Engineer: The target is a late competence development ComFB family protein from Oscillospiraceae: MESYRNIMEDMVEEMYLKLKNDLDCCQCERCHNDIIAYALNRLPPHYVVSAAGALYAKTFLLEKQHEMDIAAELSKAAVLVRQHPRHEQETSA

The starting minibinder is: SSERMRRLLNAFLRALIESVFRDLAKEIRRLLEAGDIKEAKEMLEFAKDIFKKMLKKIKKDPRISDEEYEKFRKMIRENYEKLIALYERLSQ

Backbone model:
């Protein structure tokens, strides 16, 4: 049974994995998820219903320069999460 | 800088190619596990068309050098070969 999905979840996660060492933020699961959630909430969603729909939608991402928007939102999210983590921070010296 | 922008574009294109591959592999596996061999074969042919469409768009992008294009073409070829191998392994 097919269900709807936002393909931007796939794209933002994959971009995070490729950029995370440049984001200067904790890479624990909580910070990872917080960064993704903040970024997704600031990016237009691309909902699809079928496997073929997802594939076609992803080819359309090649027609727009989405990489800059995704990178920008990930960077902004990383700054916010770094300043307000939802976990115990390491003790600073 | 233009080098940072080039790195971002390349990361995005690799992410997109990988994401398309994973969707295709997941669907082909699902069909084969359900016994839908003909439909899995049709999805493999569809995968070929999707990858051709992606390469055509990448080739036309002026931000992408001929050298970079060839790296993406090799990556896509390798991914398509993995889909063929998946189909052959699970359709037996």
């Amino acid at each position: 049974m097919e269900s709807y999905r936002n393909i931007m979840e796939d794209m933002v996660e994959e971009m995070y994995l490729k950029l995370k060492n440049d984001l200067d933020c904790c890479q624990c699961e909580r910070c990872h998820n917080d960064i993704i959630a903040y970024a997704l909430n600031r990016l237009p969603p691309h909902y699809v219903v079928s496997a073929a729909g997802a594939l076609y939608a992803k080819t359309f991402l090649l027609e727009k320069q989405h990489e800059m928007d995704i990178a920008a939102e990930l960077s902004k999210a990383a700054v916010l999460v770094r300043q307000h983590p939802r976990h115990e921070q390491e003790t600073s010296a | 800088s233009s080098e940072r922008m080039r790195r971002l574009l390349n990361a995005f294109l690799r992410a997109l190619i990988e994401s398309v591959f994973r969707d295709l592999a997941k669907e082909i596996r699902r069909l084969l596990e359900a016994g839908d061999i003909k439909e899995a074969k049709e999805m493999l042919e569809f995968a070929k068309d999707i990858f051709k469409k992606m390469l055509k768009k990448i080739k036309k992008d002026p931000r992408i050098s001929d050298e970079e294009y060839e790296k993406f073409r090799k990556m896509i070829r390798e991914n398509y070969e993995k889909l063929i191998a998946l189909y052959e392994r699970l359709s037996q």

Analyst: All structures and binding changes discussed here are computational predictions, not observations.

Engineer: In which direction does the binder substitution pair F46->Y/M54->F push binding?

Analyst: Downward, by prediction, so the starting design remains the template. On helix 2, F46 lies against target A52, L55 and Y56. Tyrosine keeps Y56 but trades the others for a hydrogen bond to target T59, while F54 still meets target L62. The pose shifts and helix 1 loses target M68 and A71, which may outweigh the new bond.

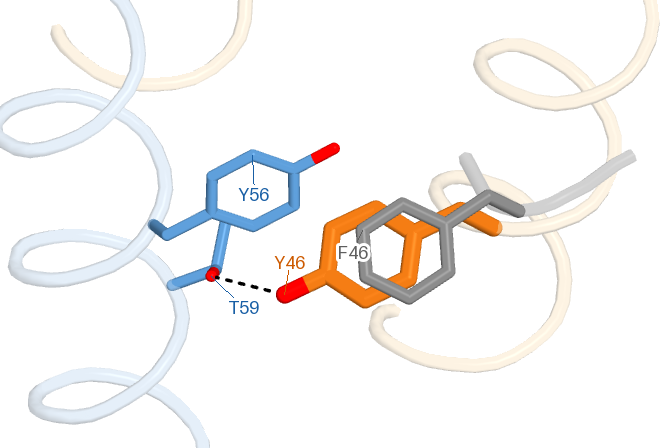
F46->Y by target Y56 and T59, with the old binder overlaid on the new pose (old side chain gray, new orange, target residues blue). Each close-up shows one of several predicted models, with close polar atoms joined by dashes; the text goes by what most predictions agree on, which may be fewer bonds.

Engineer: Does R22->A/F46->N make this a weaker binder?

Analyst: Yes, a far weaker one in the model. Alanine removes helix 1's salt bridge to target E14, and small, polar asparagine abandons the hydrophobic patch of target A52, L55 and Y56. Either loss could be responsible.

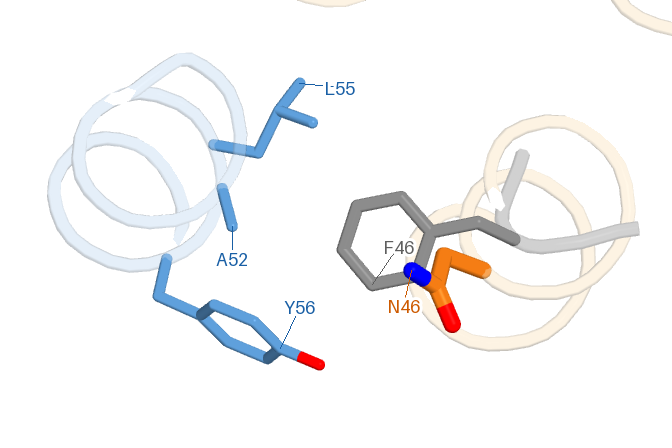
F46->N with target A52, L55 and Y56.

Engineer: Is S19->W/K53->H an improvement or a regression over the template?

Analyst: A large predicted regression. In the template, S19 on helix 1 hydrogen-bonds to target K58, and K53 on helix 2 touches target T59. The variant has no reliable pose, so contacts cannot explain the result, though tryptophan may be too bulky for serine's place.

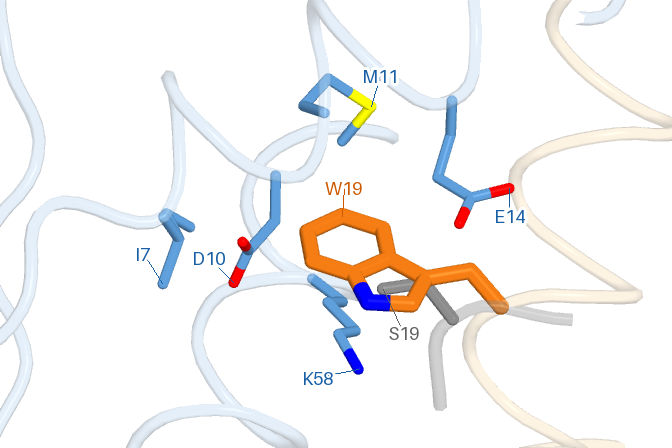
S19->W with target I7, D10, M11, E14 and K58.

Engineer: Say what M5->R/L8->I does to the interaction.

Analyst: It tightens the modelled interaction and becomes the template. Early in helix 1, arginine keeps methionine's contact with target M68, while isoleucine retains target M68 and A71 and exchanges L19 for E67. Nearby, binder R4 gains a hydrogen bond to target S75, and binder L9 reaches target E67. This end of the helix seems better seated, though neither substitution can be credited alone.

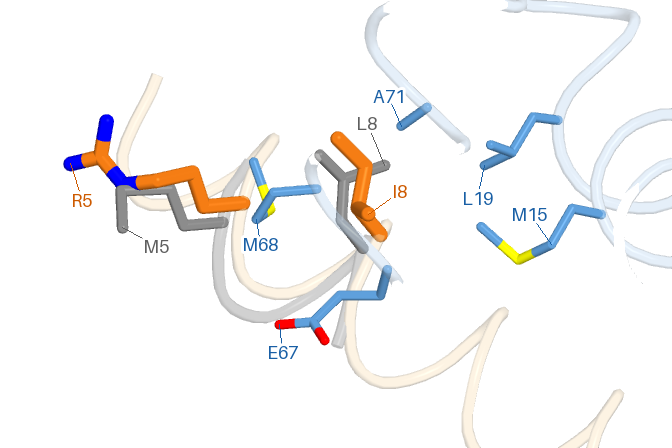
M5->R/L8->I with target M15, L19, E67, M68 and A71.

Engineer: Is L13->I/L16->V a gain or a loss for binding, in your view?

Analyst: A predicted gain, and both helix 1 substitutions join the template. Position 13 only grazes target L62 either way. The shorter V16 keeps target M11 and L62 but releases K58. Binder F12 trades target M11 for L62, and binder M54 picks up target T59, so trimming position 16 may let its neighbours settle closer.

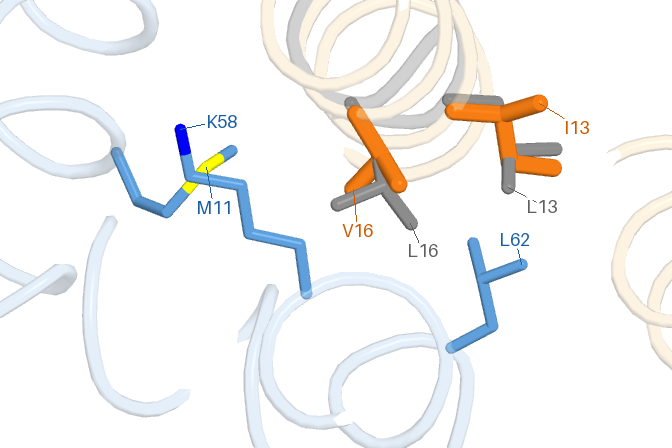
L13->I/L16->V with target M11, K58 and L62.

Engineer: Is K26->R/M54->A neutral as far as binding goes?

Analyst: Yes, it is computed as neutral, so the template stands. K26 has no lasting contact, whereas arginine approaches the similarly charged target R5. Alanine gives up most of methionine's contact with target T59 and L62. Binder K53 gains target Y56, perhaps compensating.

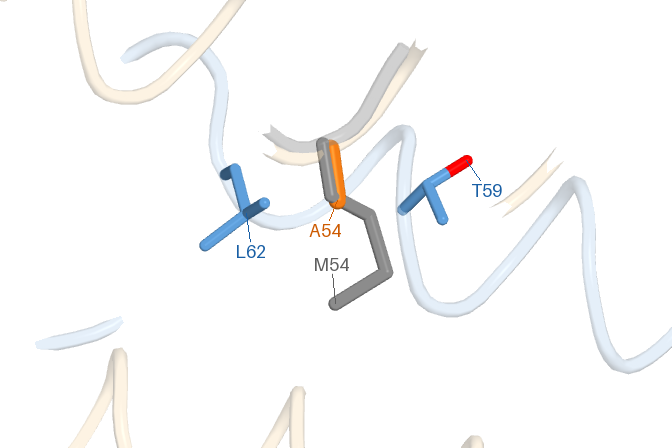
M54->A with target T59 and L62.

Engineer: Which way does F12->W/P62->A move binding?

Analyst: Nowhere; predicted binding stays put. On helix 1, F12 nestles among target M15, L61, L62, E67 and I70. Tryptophan loses L62 but adds target M11 and H66, suggesting this largely hydrophobic pocket has room for a bigger ring. Binder position 62, in a loop, stays off the interface.

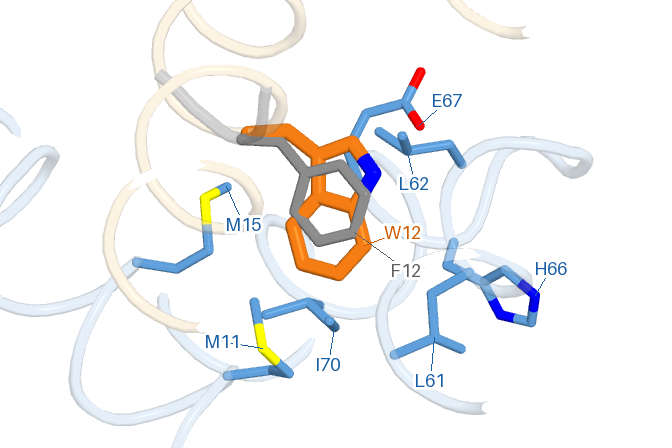
F12->W with target M11, M15, L61, L62, H66, E67 and I70.

Engineer: Would R22->Y/D61->E weaken the binder?

Analyst: Not weaker, just equivalent in the model. Tyrosine only brushes target E14, so arginine's salt bridge there looks dispensable, and loop position 61 engages nothing either way. That points to F46->N as the likelier cause of the earlier R22->A/F46->N loss.

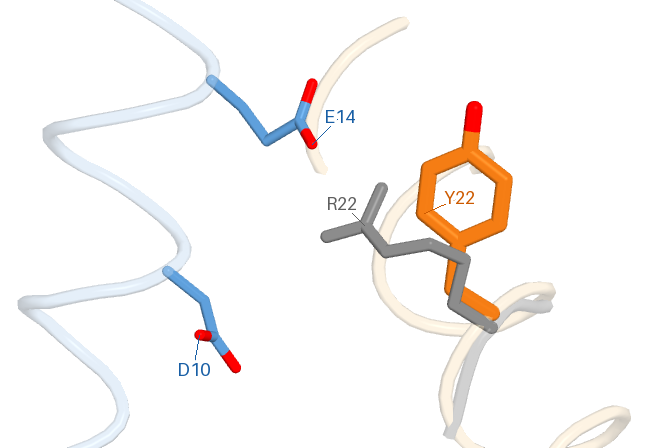
R22->Y with target D10 and E14.

Engineer: Does L9->F/K53->L improve on the template or regress?

Analyst: Neither; it is predicted to perform on par. Phenylalanine leans on target E67 just as L9 does. Binder L53 makes fuller contact with target Y56 and T59 than lysine and reaches F60, yet the added hydrophobic contact brings no evident benefit.

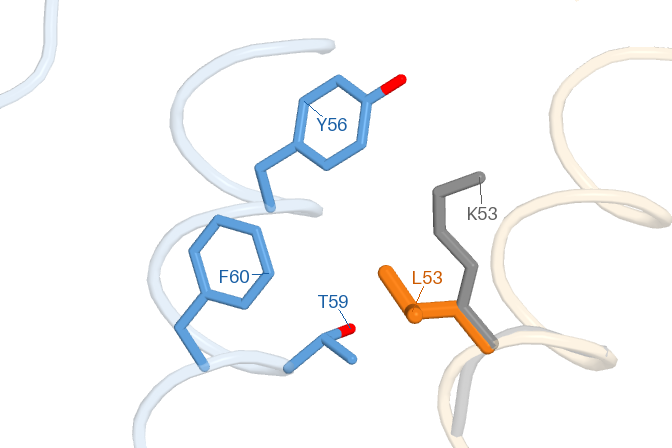
K53->L with target Y56, T59 and F60.

Engineer: What does E18->I/L24->P do to the interaction?

Analyst: It loosens the computed interaction. Isoleucine removes both a salt bridge to target K18 and a likely repulsion from target E14. Proline still touches target L55, as leucine does, but it lacks the backbone hydrogen-bond donor a helix needs and may strain helix 1. Binder K57 also loses target L62.

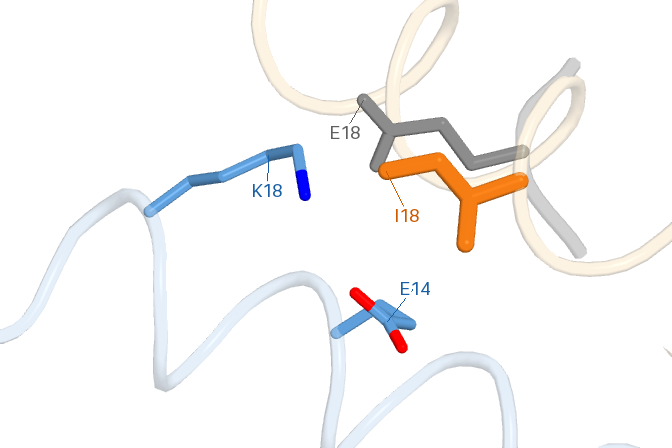
E18->I with target E14 and K18.

Engineer: Would you call E18->A/K57->L a gain or a loss?

Analyst: Seemingly a wash, going by the prediction. On helix 2, leucine stays against target T59, L62 and E63 but forfeits lysine's salt bridge to E63. Alanine drops the bridge to target K18 without apparent cost, which makes proline the stronger suspect in the previous design.

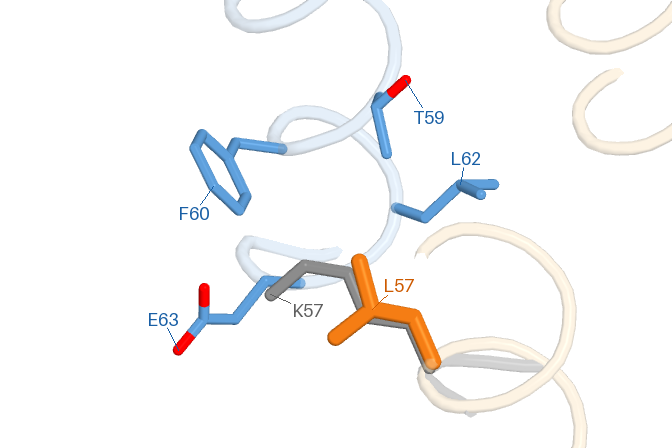
K57->L with target T59, F60, L62 and E63.

Engineer: Is R22->N/D23->A a neutral change?

Analyst: No, it is predicted to be severely detrimental. On helix 1, D23 forms salt bridges with target R5 and K58, despite target D10 nearby, and alanine loses both. Asparagine loses the bridge to target E14, but so does the tolerated tyrosine, so the missing aspartate is probably the main cause.

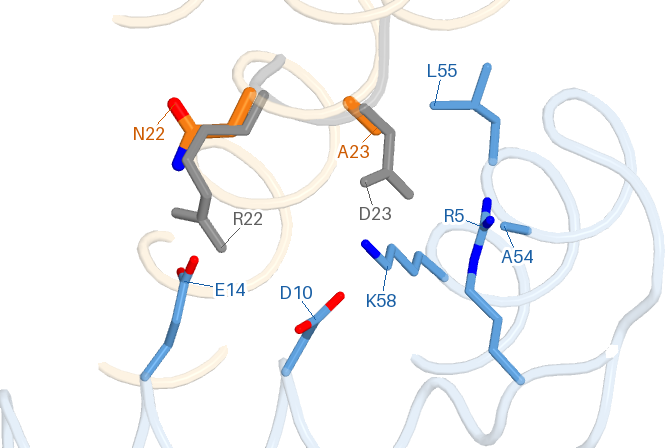
R22->N/D23->A with target R5, D10, E14, A54, L55 and K58.

Engineer: In which direction does F12->M/P62->K push binding?

Analyst: In neither, according to the model. Methionine keeps target M15, L61, E67 and I70, giving up L62, so a flexible hydrophobic side chain apparently serves as well as a ring. The loop lysine finds no stable partner, just like the proline.

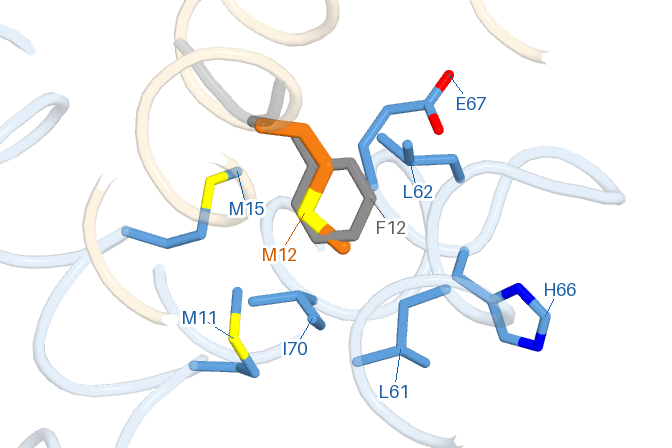
F12->M with target M11, M15, L61, L62, H66, E67 and I70.

Engineer: Is the A15->L/M43->Y design a weaker binder?

Analyst: No, its expected binding is equivalent. On helix 1, A15 touches target K18, whereas leucine reaches target M11, E14 and M15. Binder A11, F12 and V16 lose target K18, L62 and M11 respectively, possibly cancelling the gain. Position 43, on helix 2, only skims target L55 in both designs.

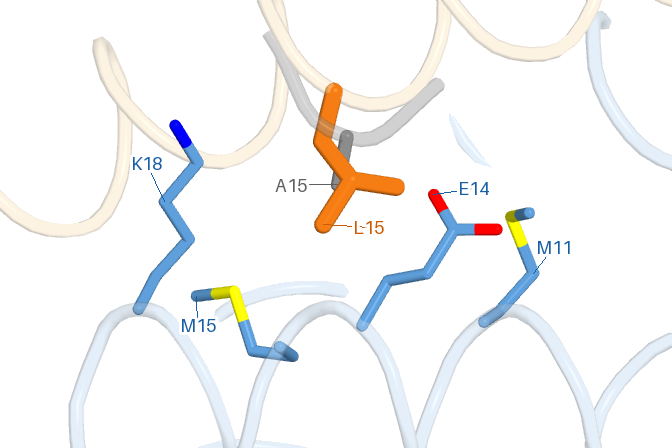
A15->L with target M11, E14, M15 and K18.

Engineer: For binding, is R5->W/V16->A an improvement or a regression?

Analyst: A predicted regression. Tryptophan scarcely reaches target M68, where binder R5 rests, and alanine keeps target L62 but loses M11. Position 16 may now be too small, though either substitution could account for the drop.

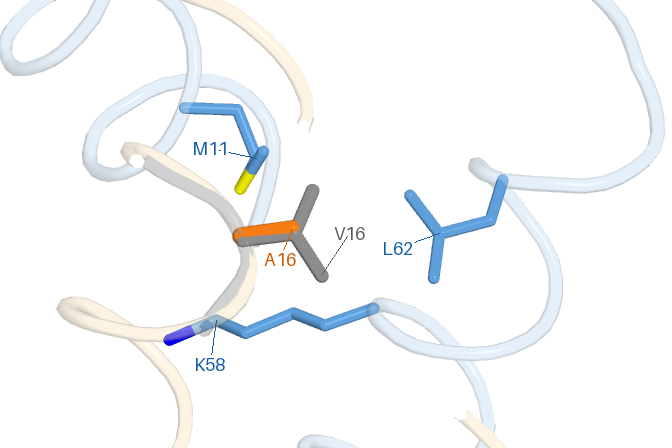
V16->A with target M11, K58 and L62.

Engineer: Say how I8->V/R63->H affects the interaction.

Analyst: Nothing notable changes; the modelled interaction holds. Valine, branched like isoleucine, keeps target E67, M68 and A71. Histidine loses the loop's salt bridge to target E67, which therefore seems to contribute little.

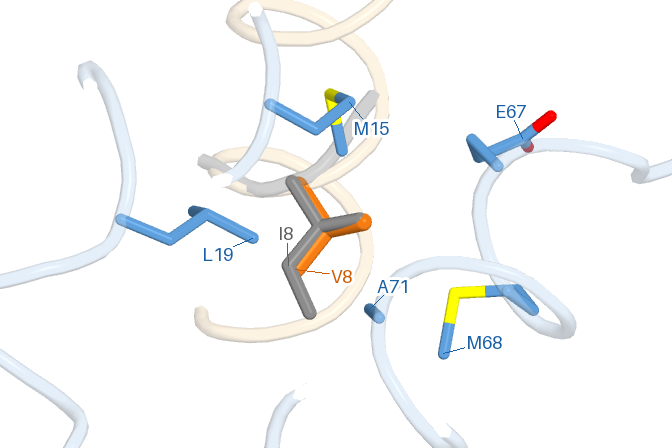
I8->V with target M15, L19, E67, M68 and A71.

Engineer: Which design is best overall?

Analyst: The template carrying M5->R/L8->I/L13->I/L16->V, predicted to bind far better than the start, with a confidently modelled interface: SSERRRRILNAFIRAVIESVFRDLAKEIRRLLEAGDIKEAKEMLEFAKDIFKKMLKKIKKDPRISDEEYEKFRKMIRENYEKLIALYERLSQ

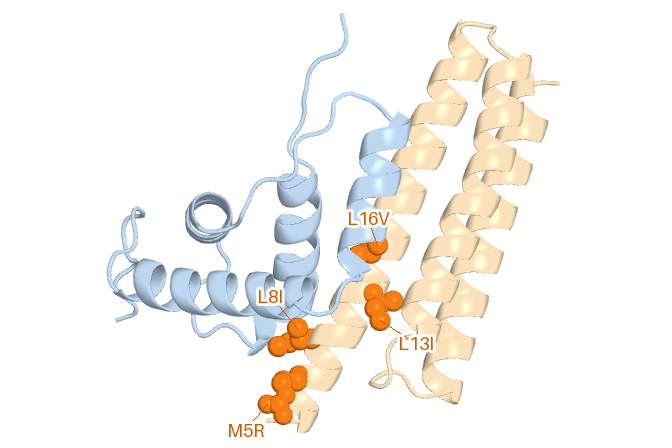
The final complex, with the target pale blue, the binder pale orange and side chains that differ from the start as orange spheres.

Engineer: What does this target want from a binder?

Analyst: The predictions favor a hydrophobic face spanning helices 1 and 2, though paired substitutions make individual roles inferences. Binder position 8 suits isoleucine or valine against target M68 and A71, alongside arginine at 5. Position 12 accepts phenylalanine, tryptophan or methionine by target M15, L61 and I70. Valine suits position 16, against target M11 and L62, and phenylalanine suits 46, against target A52, L55 and Y56.

Among polar contacts, they favor binder D23 bridging target R5 and K58, with the small binder S19 also bonding to K58. Salt bridges from binder positions 18, 22, 57 and 63 appear replaceable, and extra hydrophobic contact does not automatically help. The predictions argue against removing D23's charge, adding bulk at 19, putting polar groups at 46 or proline within helix 1, and combining tryptophan at 5 with alanine at 16.